# Side-chain replacements in a minibinder against a DUF4296 protein

The target was a DUF4296 domain-containing protein from Bacteroidota, and the binder was a 77-residue minibinder.

Target sequence: MRVAFFWVLLLAVSCKPHSELIYEDEMLELIPDSIIGPDKMAAILMDVHLAEATVQETASDSVRMQKDKILAGYYGYILELHGENQEHFVQSYRYYEAHPLILNRVYQQVIEDLSLLERKYK

Starting binder sequence: SYENLPEFLKESIIKLAKELVEIGKEVIEEIDVSEETKKEFEEIAEDLLSNLDKLPPYKVLEKANKFMDFVEEVENN

Modelled complex:
Amino acid sequence: MRVAFFWVLLLAVSCKPHSELIYEDEMLELIPDSIIGPDKMAAILMDVHLAEATVQETASDSVRMQKDKILAGYYGYILELHGENQEHFVQSYRYYEAHPLILNRVYQQVIEDLSLLERKYK
Amino acid sequence: SYENLPEFLKESIIKLAKELVEIGKEVIEEIDVSEETKKEFEEIAEDLLSNLDKLPPYKVLEKANKFMDFVEEVENN
């Protein structure tokens, strides 16, 4: 099967550890203690995107033109509720950005939770 | 101040979604499937890429993940 050979060849050529593509759960356990953990990161991002949806549904032109300012207020409140600050959140988020499979895994949880909320209140 | 976070997060999510779609397109071009199947996946990818600014960023990423799920299913079957 040429497809299986193609995947093996890609892994051999890329220099990136095969573990980033296969061992997502082990990578979640190796996140440094200085970085916001994946469960807490997912909770913060869920609250952030729920706030974004709330602002979007409040549909005045004035609110839309001030959207970023209003959301920034919500983000500050959300971070404080989780015992976090902007510097630690951004530092942690940049770690996840450098590890796209971990970031995608965190967002899969956020998407699932937001989709369940949409079904419940539709 | 927190004024940069909304755009920072939006750009990050859109970048991730684009990366997933591009990987999926490359996989489809390399696997042994009919040209009709390749066209179907290209149309799905183009529809997603055309709607990046029309959906909440997390919904764009959801669609990108579903696209990748379909590509992986075809690759493994």
């Amino acid at each position: 099967m040429r497809v299986a050979f193609f995947w093996v060849l890609l892994l051999a050529v890329s220099c990136k550890p095969h573990s980033e593509l296969i061992y997502e759960d082990e990578m979640l356990e190796l996140i440094p203690d200085s970085i916001i953990g994946p469960d807490k990161m997912a909770a913060i991002l869920m609250d952030v995107h729920l706030a974004e949806a709330t602002v979007q549904e409040t549909a005045s032109d004035s609110v839309r033109m001030q959207k970023d300012k209003i959301l920034a207020g919500y983000y500050g409140y959300i971070l404080e509720l989780h015992g976090e600050n902007q510097e630690h959140f951004v530092q942690s988020y940049r770690y996840y950005e450098a590890h796209p499979l971990i970031l995608n895994r965190v967002y899969q949880q956020v998407i699932e939770d937001l989709s369940l909320l949409e079904r419940k209140y539709k | 101040s927190y004024e940069n976070l909304p755009e920072f997060l939006k750009e990050s999510i859109i970048k991730l979604a684009k990366e997933l779609v591009e990987i999926g397109k490359e996989v489809i071009e390399e696997i042994d499937v009919s040209e009709e199947t390749k066209k179907e996946f290209e149309e799905i990818a183009e529809d997603l890429l055309s709607n990046l600014d029309k959906l909440p960023p997390y919904k764009v990423l959801e669609k990108a993940n579903k696209f990748m799920d379909f590509v992986e299913e075809v690759e493994n079957n």

The site was a largely helical surface. In the starting complex, the binder's N-terminal loop and helix 1 ran across target Y75, Q86, F89, Y93 and P100, while helix 3 lay against target H49, Y107, I111 and L114. All structures and binding outcomes reported here were computed, not measured in a laboratory. Each trial modified the parent, meaning the best design up to that point.

## Trial 1: P6N and E75A

Binder P6, in helix 1, packed on target L71 and Y75, and binder E75, in helix 3, on target V3. Relative to the parent, P6N with E75A made the predicted interaction neither stronger nor weaker, and the parent was kept. The binder shifted, and its A75 found no steady partner. Its N6 hydrogen-bonded to target D68 and Y75, perhaps offsetting polar contacts lost along helix 3.

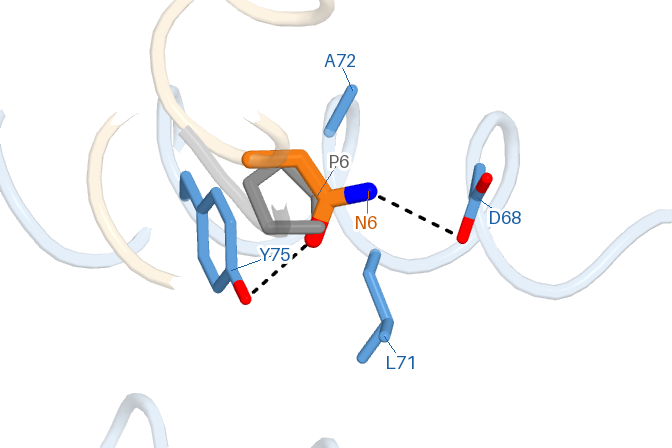
P6N near target D68, L71 and Y75, with the old side chain gray, the new one orange and target residues blue. Dashes in these pictures mark polar contacts in a single prediction; only those that persist from model to model count as bonds in the text.

## Trial 2: L61I and E62R

In binder helix 3, L61 packed on target Y107 and I111, and E62 on I111. Due to L61I and E62R, the predicted interaction was severely undermined. No reliable binding arrangement emerged. Isoleucine branches closer to the backbone than leucine and arginine reverses the charge, so either could have disturbed this patch.

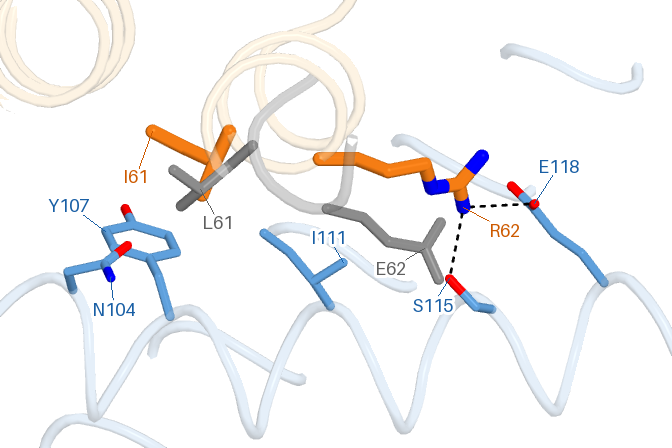
L61I and E62R near target Y107, I111 and E118.

## Trial 3: Y58Q and N65P

Binder Y58 packed on target H49 and L114 and hydrogen-bonded to E118. Further along helix 3, binder N65 hydrogen-bonded to target N104 and Q108. With the parent as the baseline, Y58Q and N65P sharply lowered predicted affinity. The complex could not be modelled confidently. Proline may have distorted the helix, and glutamine offered less nonpolar surface.

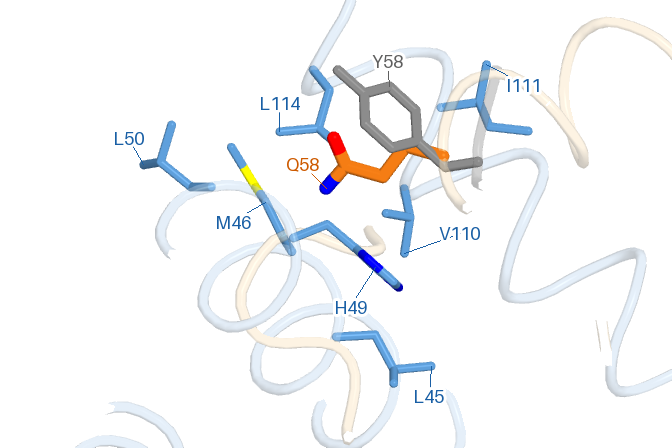
Y58Q superposed on the parent's pose, near target H49, I111 and L114.

## Trial 4: L5Y and S12K

In binder helix 1, L5 packed on target Y75 and F89, while S12 lay against target Y93 and E97 and hydrogen-bonded to both. L5Y with S12K gave a large drop in predicted affinity. The binder's placement became uncertain, possibly because the larger side chains crowded closely fitted positions.

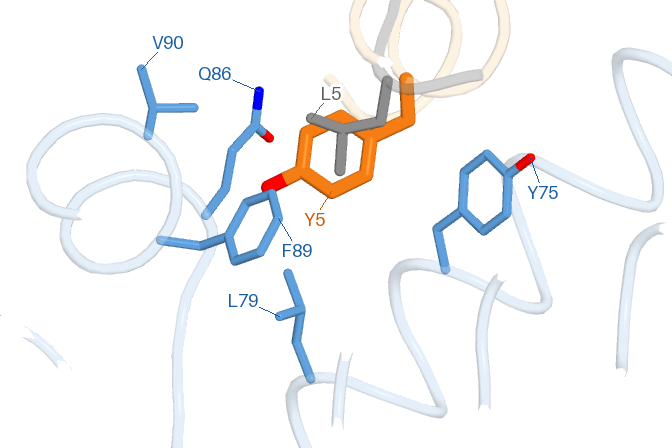
L5Y near target Y75, Q86 and F89.

## Trial 5: E19H and V27A

Binder E19 and V27, both in helix 1, only grazed target P100 and W7, respectively. Taken as a pair, E19H and V27A appeared to strongly disfavor binding in the model. No dependable pose was found, which such marginal contacts did not explain.

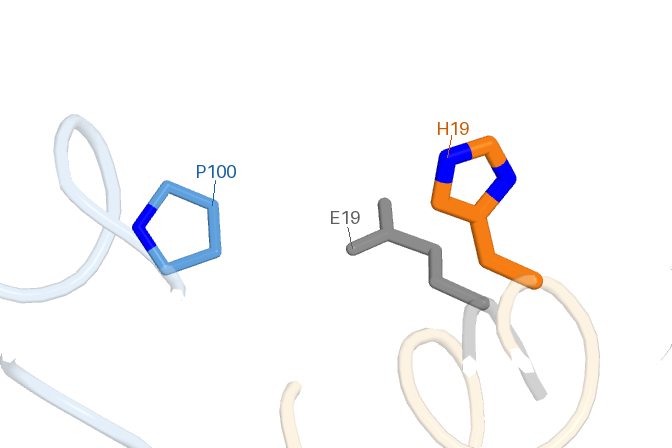
E19H superposed on the parent's pose, near target P100.

## Trial 6: P6F and L16K

In binder helix 1, P6 rested on target L71 and Y75, and L16 on target P100, L103 and N104. In this model, P6F and L16K appeared to leave the binder far worse at binding. It had no well-defined position on the target. Lysine probably suited the largely nonpolar patch poorly, although the bulky phenylalanine may also have interfered.

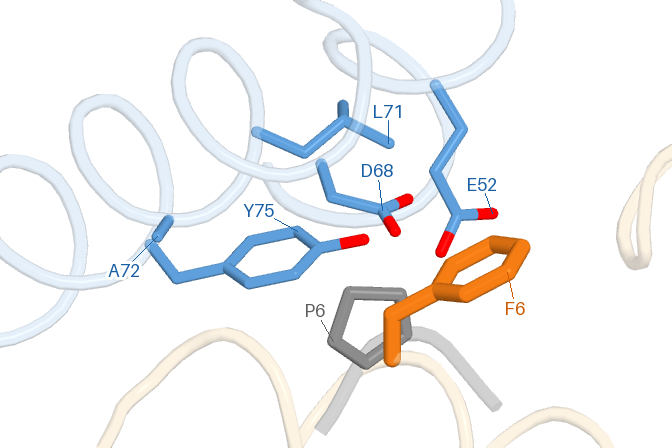
P6F near target L71, A72 and Y75.

## Trial 7: L16H and P57L

Binder L16 occupied the patch at target P100, L103 and N104, whereas P57 in helix 3 had no steady contact. Relative to the parent, L16H with P57L weakened the predicted interaction. Binder L57 gained packing and a backbone hydrogen bond with target E52. Binder H16, however, touched target N104 and Y107 without reaching P100 or L103, and that lost nonpolar packing may have outweighed the gain.

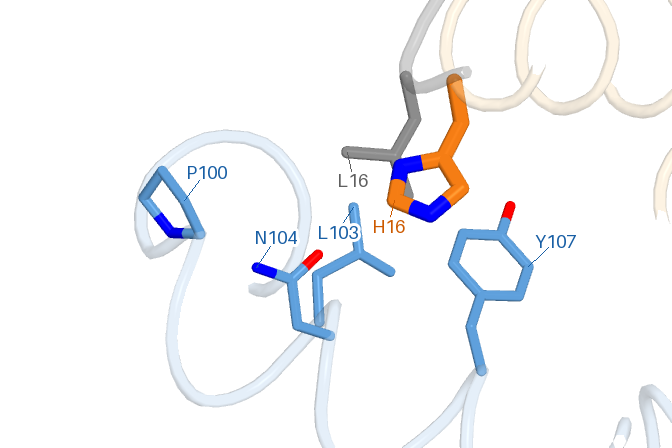
L16H near target P100, L103, N104 and Y107.

## Trial 8: Y58I and E72K

In binder helix 3, Y58 contacted target H49, L114 and E118, while E72 had no steady partner. Due to Y58I and E72K, the predicted interaction was reinforced, and this design became the parent. Binder I58 packed on target Y107 and I111, and binder L20 reached target N104. K72 made no steady contact, so repacking at binder position 58 was a plausible cause, though it was not isolated.

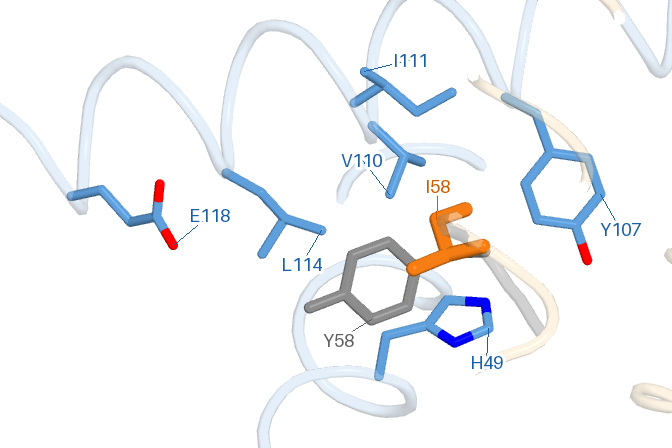
Y58I near target H49, Y107, I111 and L114.

## Trial 9: Y2S and L61N

Binder Y2, in the N-terminal loop, packed on target Q86 and formed a backbone hydrogen bond with it. Binder L61, in helix 3, packed on target Y107. Against the parent, Y2S and L61N greatly lowered predicted affinity. No convincing complex formed, probably because smaller polar side chains removed packing at separate parts of the interface.

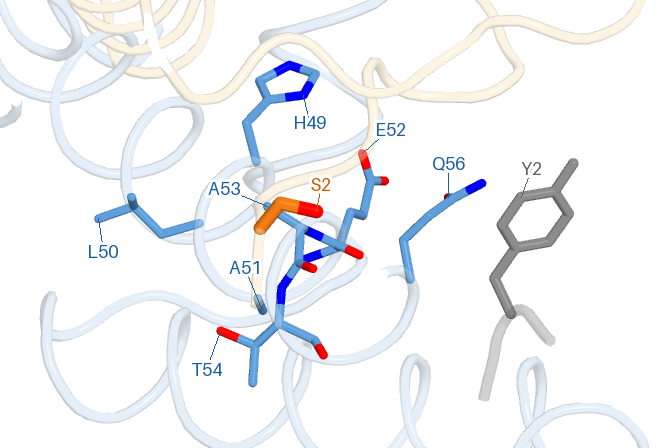
Y2S superposed on the parent's pose, with target H49, E52 and Q56.

## Trial 10: S12M and I13Q

In binder helix 1, S12 hydrogen-bonded to target Y93 and E97, and I13 packed on target Y107. The computed effect of S12M and I13Q was a steep fall in affinity. The pose was unresolved. Methionine lacks serine's hydroxyl, and glutamine made a nonpolar contact polar, so both could have contributed.

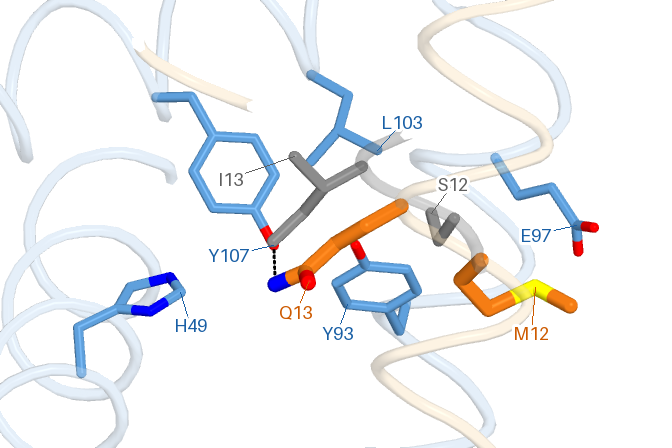
S12M and I13Q near target Y93, E97 and Y107.

## Trial 11: F8L and L16R

In binder helix 1, F8 packed on target Y93, and L16 on target P100, L103 and N104. Taken together, F8L and L16R appeared to heavily disfavor binding in the model. The binder moved, and its L8 touched target Y93 and R94. Binder R16 kept target P100 and hydrogen-bonded to N104 but lost L103, while binder N65 lost its hydrogen bonds. Arginine seemed a poor substitute for leucine's compact nonpolar shape.

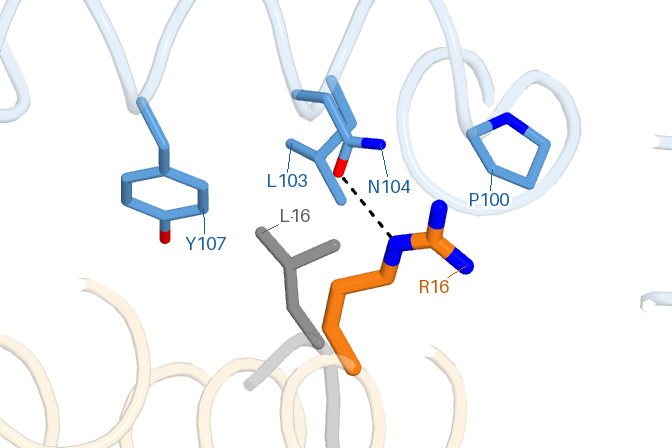
L16R near target P100, L103 and N104.

## Trial 12: E30N and L61F

Binder E30, in helix 1, had no steady contact, and L61, in helix 3, packed on target Y107. In this model, E30N and L61F appeared to leave the binder much worse at binding. Binder N30 brushed target L10, and binder F61 packed on target Y107 and I111. These contacts did not explain the decline, although the shifted pose suggested that the ring fitted awkwardly.

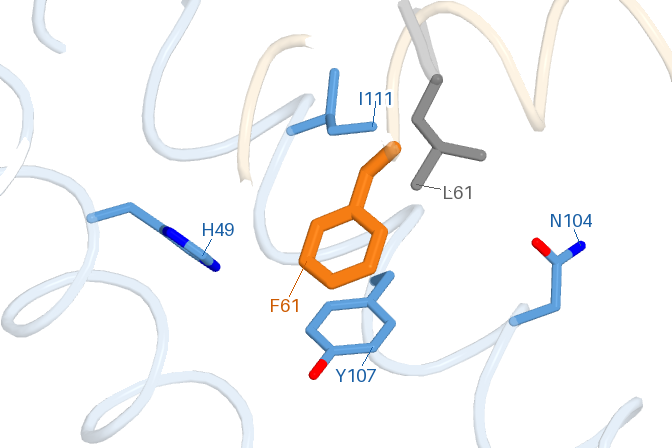
L61F near target Y107 and I111.

## Trial 13: E19Q and L20N

In binder helix 1, E19 grazed target P100 and L20 packed on target N104. Relative to the parent, E19Q with L20N strengthened the predicted interaction, and both were carried forward. Binder Q19 packed on target P100, and binder N20 hydrogen-bonded to target N104. The pose shifted, bringing binder L16 onto target Y107 and drawing binder I58 away from it. Neutral amides may have suited this partly polar edge, near acidic target E97.

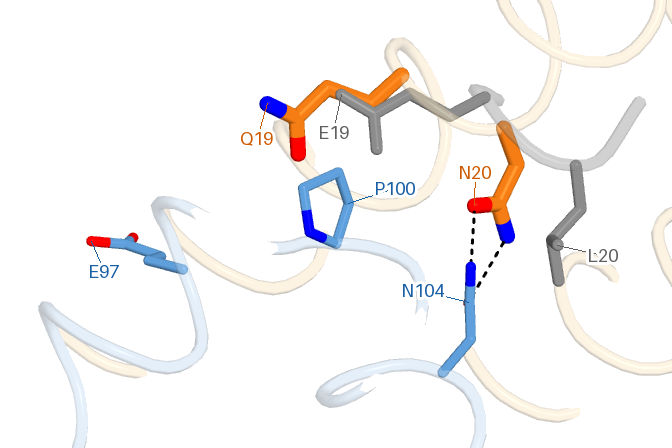
E19Q and L20N near target E97, P100 and N104.

## Trial 14: E3K and L9R

Binder E3, in the N-terminal loop, lightly touched target A72, and L9, in helix 1, packed on target Y75, F89 and Y93. Due to E3K and L9R, the predicted interaction was undermined. Binder K3 remained peripheral. Binder R9 packed on target V48 and Y75 and formed a salt bridge with E52, which apparently did not compensate for leaving F89 and Y93.

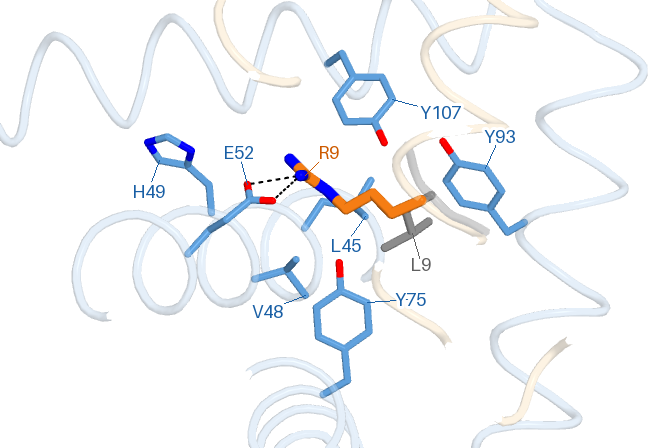
L9R near target V48, E52, Y75 and Y93.

## Trial 15: L16M and E75H

Binder L16, in helix 1, packed on target P100, L103, N104 and Y107. Binder E75, in helix 3, packed on target H18 and L21. Compared with the parent, L16M and E75H markedly lowered predicted affinity. In the shifted complex, binder M16 retained only target L103 and Y107, and binder H75 had no steady partner. Leucine's shape, beyond its hydrophobicity, may have mattered.

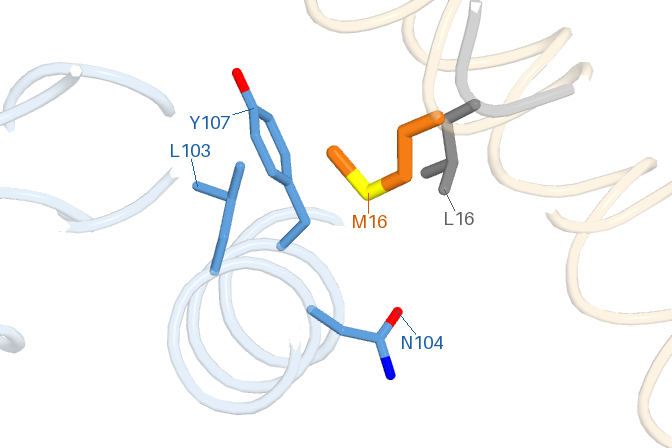
L16M near target L103, N104 and Y107, with the parent superposed on the new pose.

## Trial 16: Y2H and E75W

Binder Y2, in the loop, engaged target Q86, and binder E75, in helix 3, lay on target H18 and L21. Y2H with E75W reduced predicted affinity substantially. Binder H2 preserved the Q86 contacts, but binder W75 merely skimmed target S14. The pose moved, separating binder L16 and Q19 from target P100 and placing binder E7 near the like-charged target D68, either of which could have been costly.

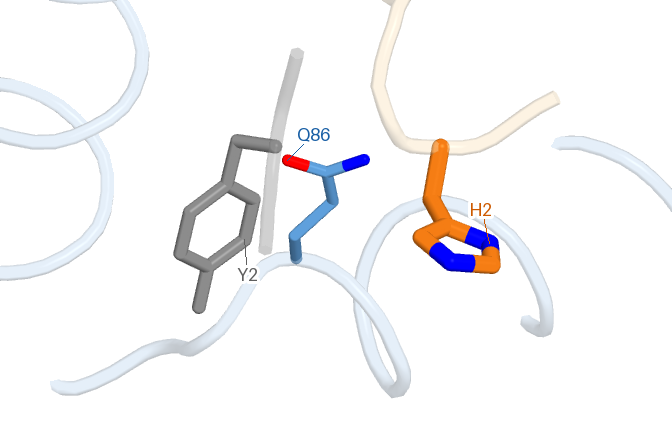
Y2H near target Q86, with the parent superposed on the new pose.

## Trial 17: E3D and I58L

Binder E3, in the loop, grazed target A72, and I58, in helix 3, packed on target H49 and L114. In combination, E3D and I58L appeared to disfavor binding in the model. Binder D3 stayed marginal, near target D68 and A72, while binder L58 exchanged target L114 for Y107. The accompanying shift broke binder contacts from L16 to target Y107 and from Q19 to target P100, a possible source of the decline.

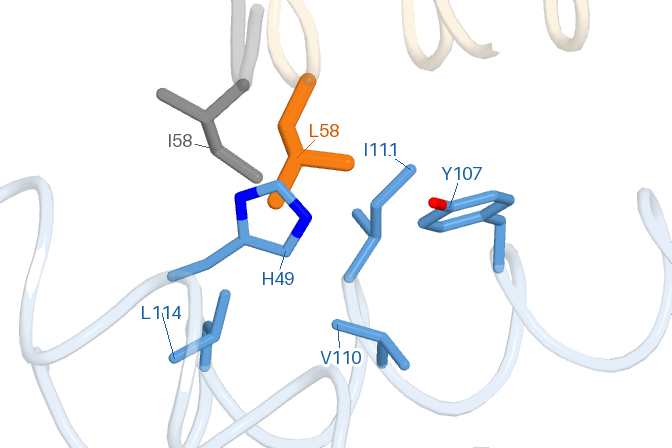
I58L near target H49, Y107 and L114.

## Trial 18: L5M and P57K

Binder L5, in helix 1, packed on target Y75, Q86 and F89, while P57, in helix 3, lacked a steady contact. In this model, L5M and P57K appeared to leave the binder better at binding, and both were retained. Binder M5 kept target Y75 and F89. Binder K57 packed on target H49 and formed a salt bridge with E52. That charge pairing plausibly helped, although neither replacement was tested alone.

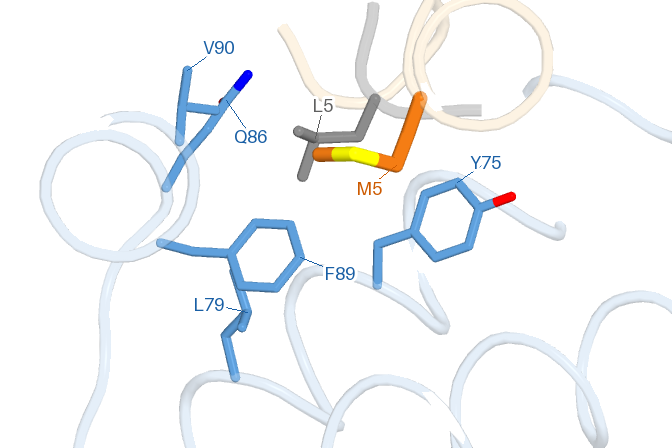
L5M near target Y75, Q86 and F89.

## The final design

The design from trial 18 was the best overall, carrying L5M, E19Q, L20N, P57K, Y58I and E72K. It was predicted to bind far better than the starting binder, and its interface was modelled with confidence. Binder K72, initially without a partner, now packed on target L21 and formed a salt bridge with E24.

Final binder sequence: SYENMPEFLKESIIKLAKQNVEIGKEVIEEIDVSEETKKEFEEIAEDLLSNLDKLPKIKVLEKANKFMDFVKEVENN

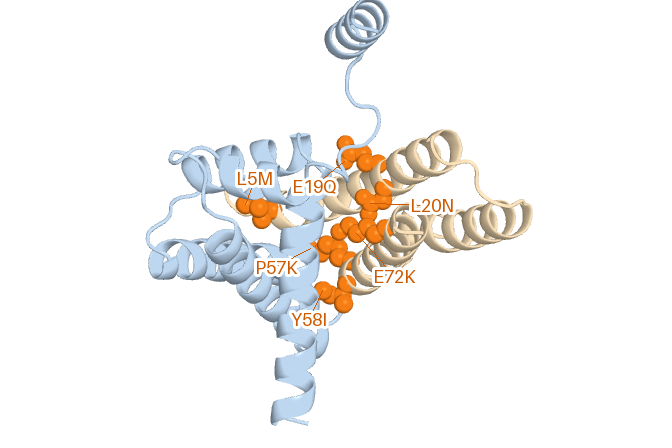
The final complex, with the target pale blue, the binder pale orange and side chains that differ from the start as orange spheres.

## What the predictions favor at this site

The predictions favored a nonpolar core with precise shapes. Binder Y2, M5, F8 and L9 covered the region around target Y75, F89 and Y93. Binder L16 fitted among target P100, L103, N104 and Y107, with I13 and L61 also on Y107. Isoleucine was the preferred residue at binder position 58, beside target H49.

Around that core, the predictions favored matched polar groups: a small hydroxyl at binder position 12 for target Y93 and E97, neutral amides at binder 19 and 20 for target P100 and N104, and lysines at binder 57 and 72 for target E52 and E24.

Every design that replaced binder Y2, S12, L16 or L61 was predicted to bind worse, even with conservative replacements at 16 and 61. The predictions also argued against arginine at binder position 9, proline at 65 and aromatic rings at 5 or 75. Because replacements were made in pairs, these single-position preferences remain inferences.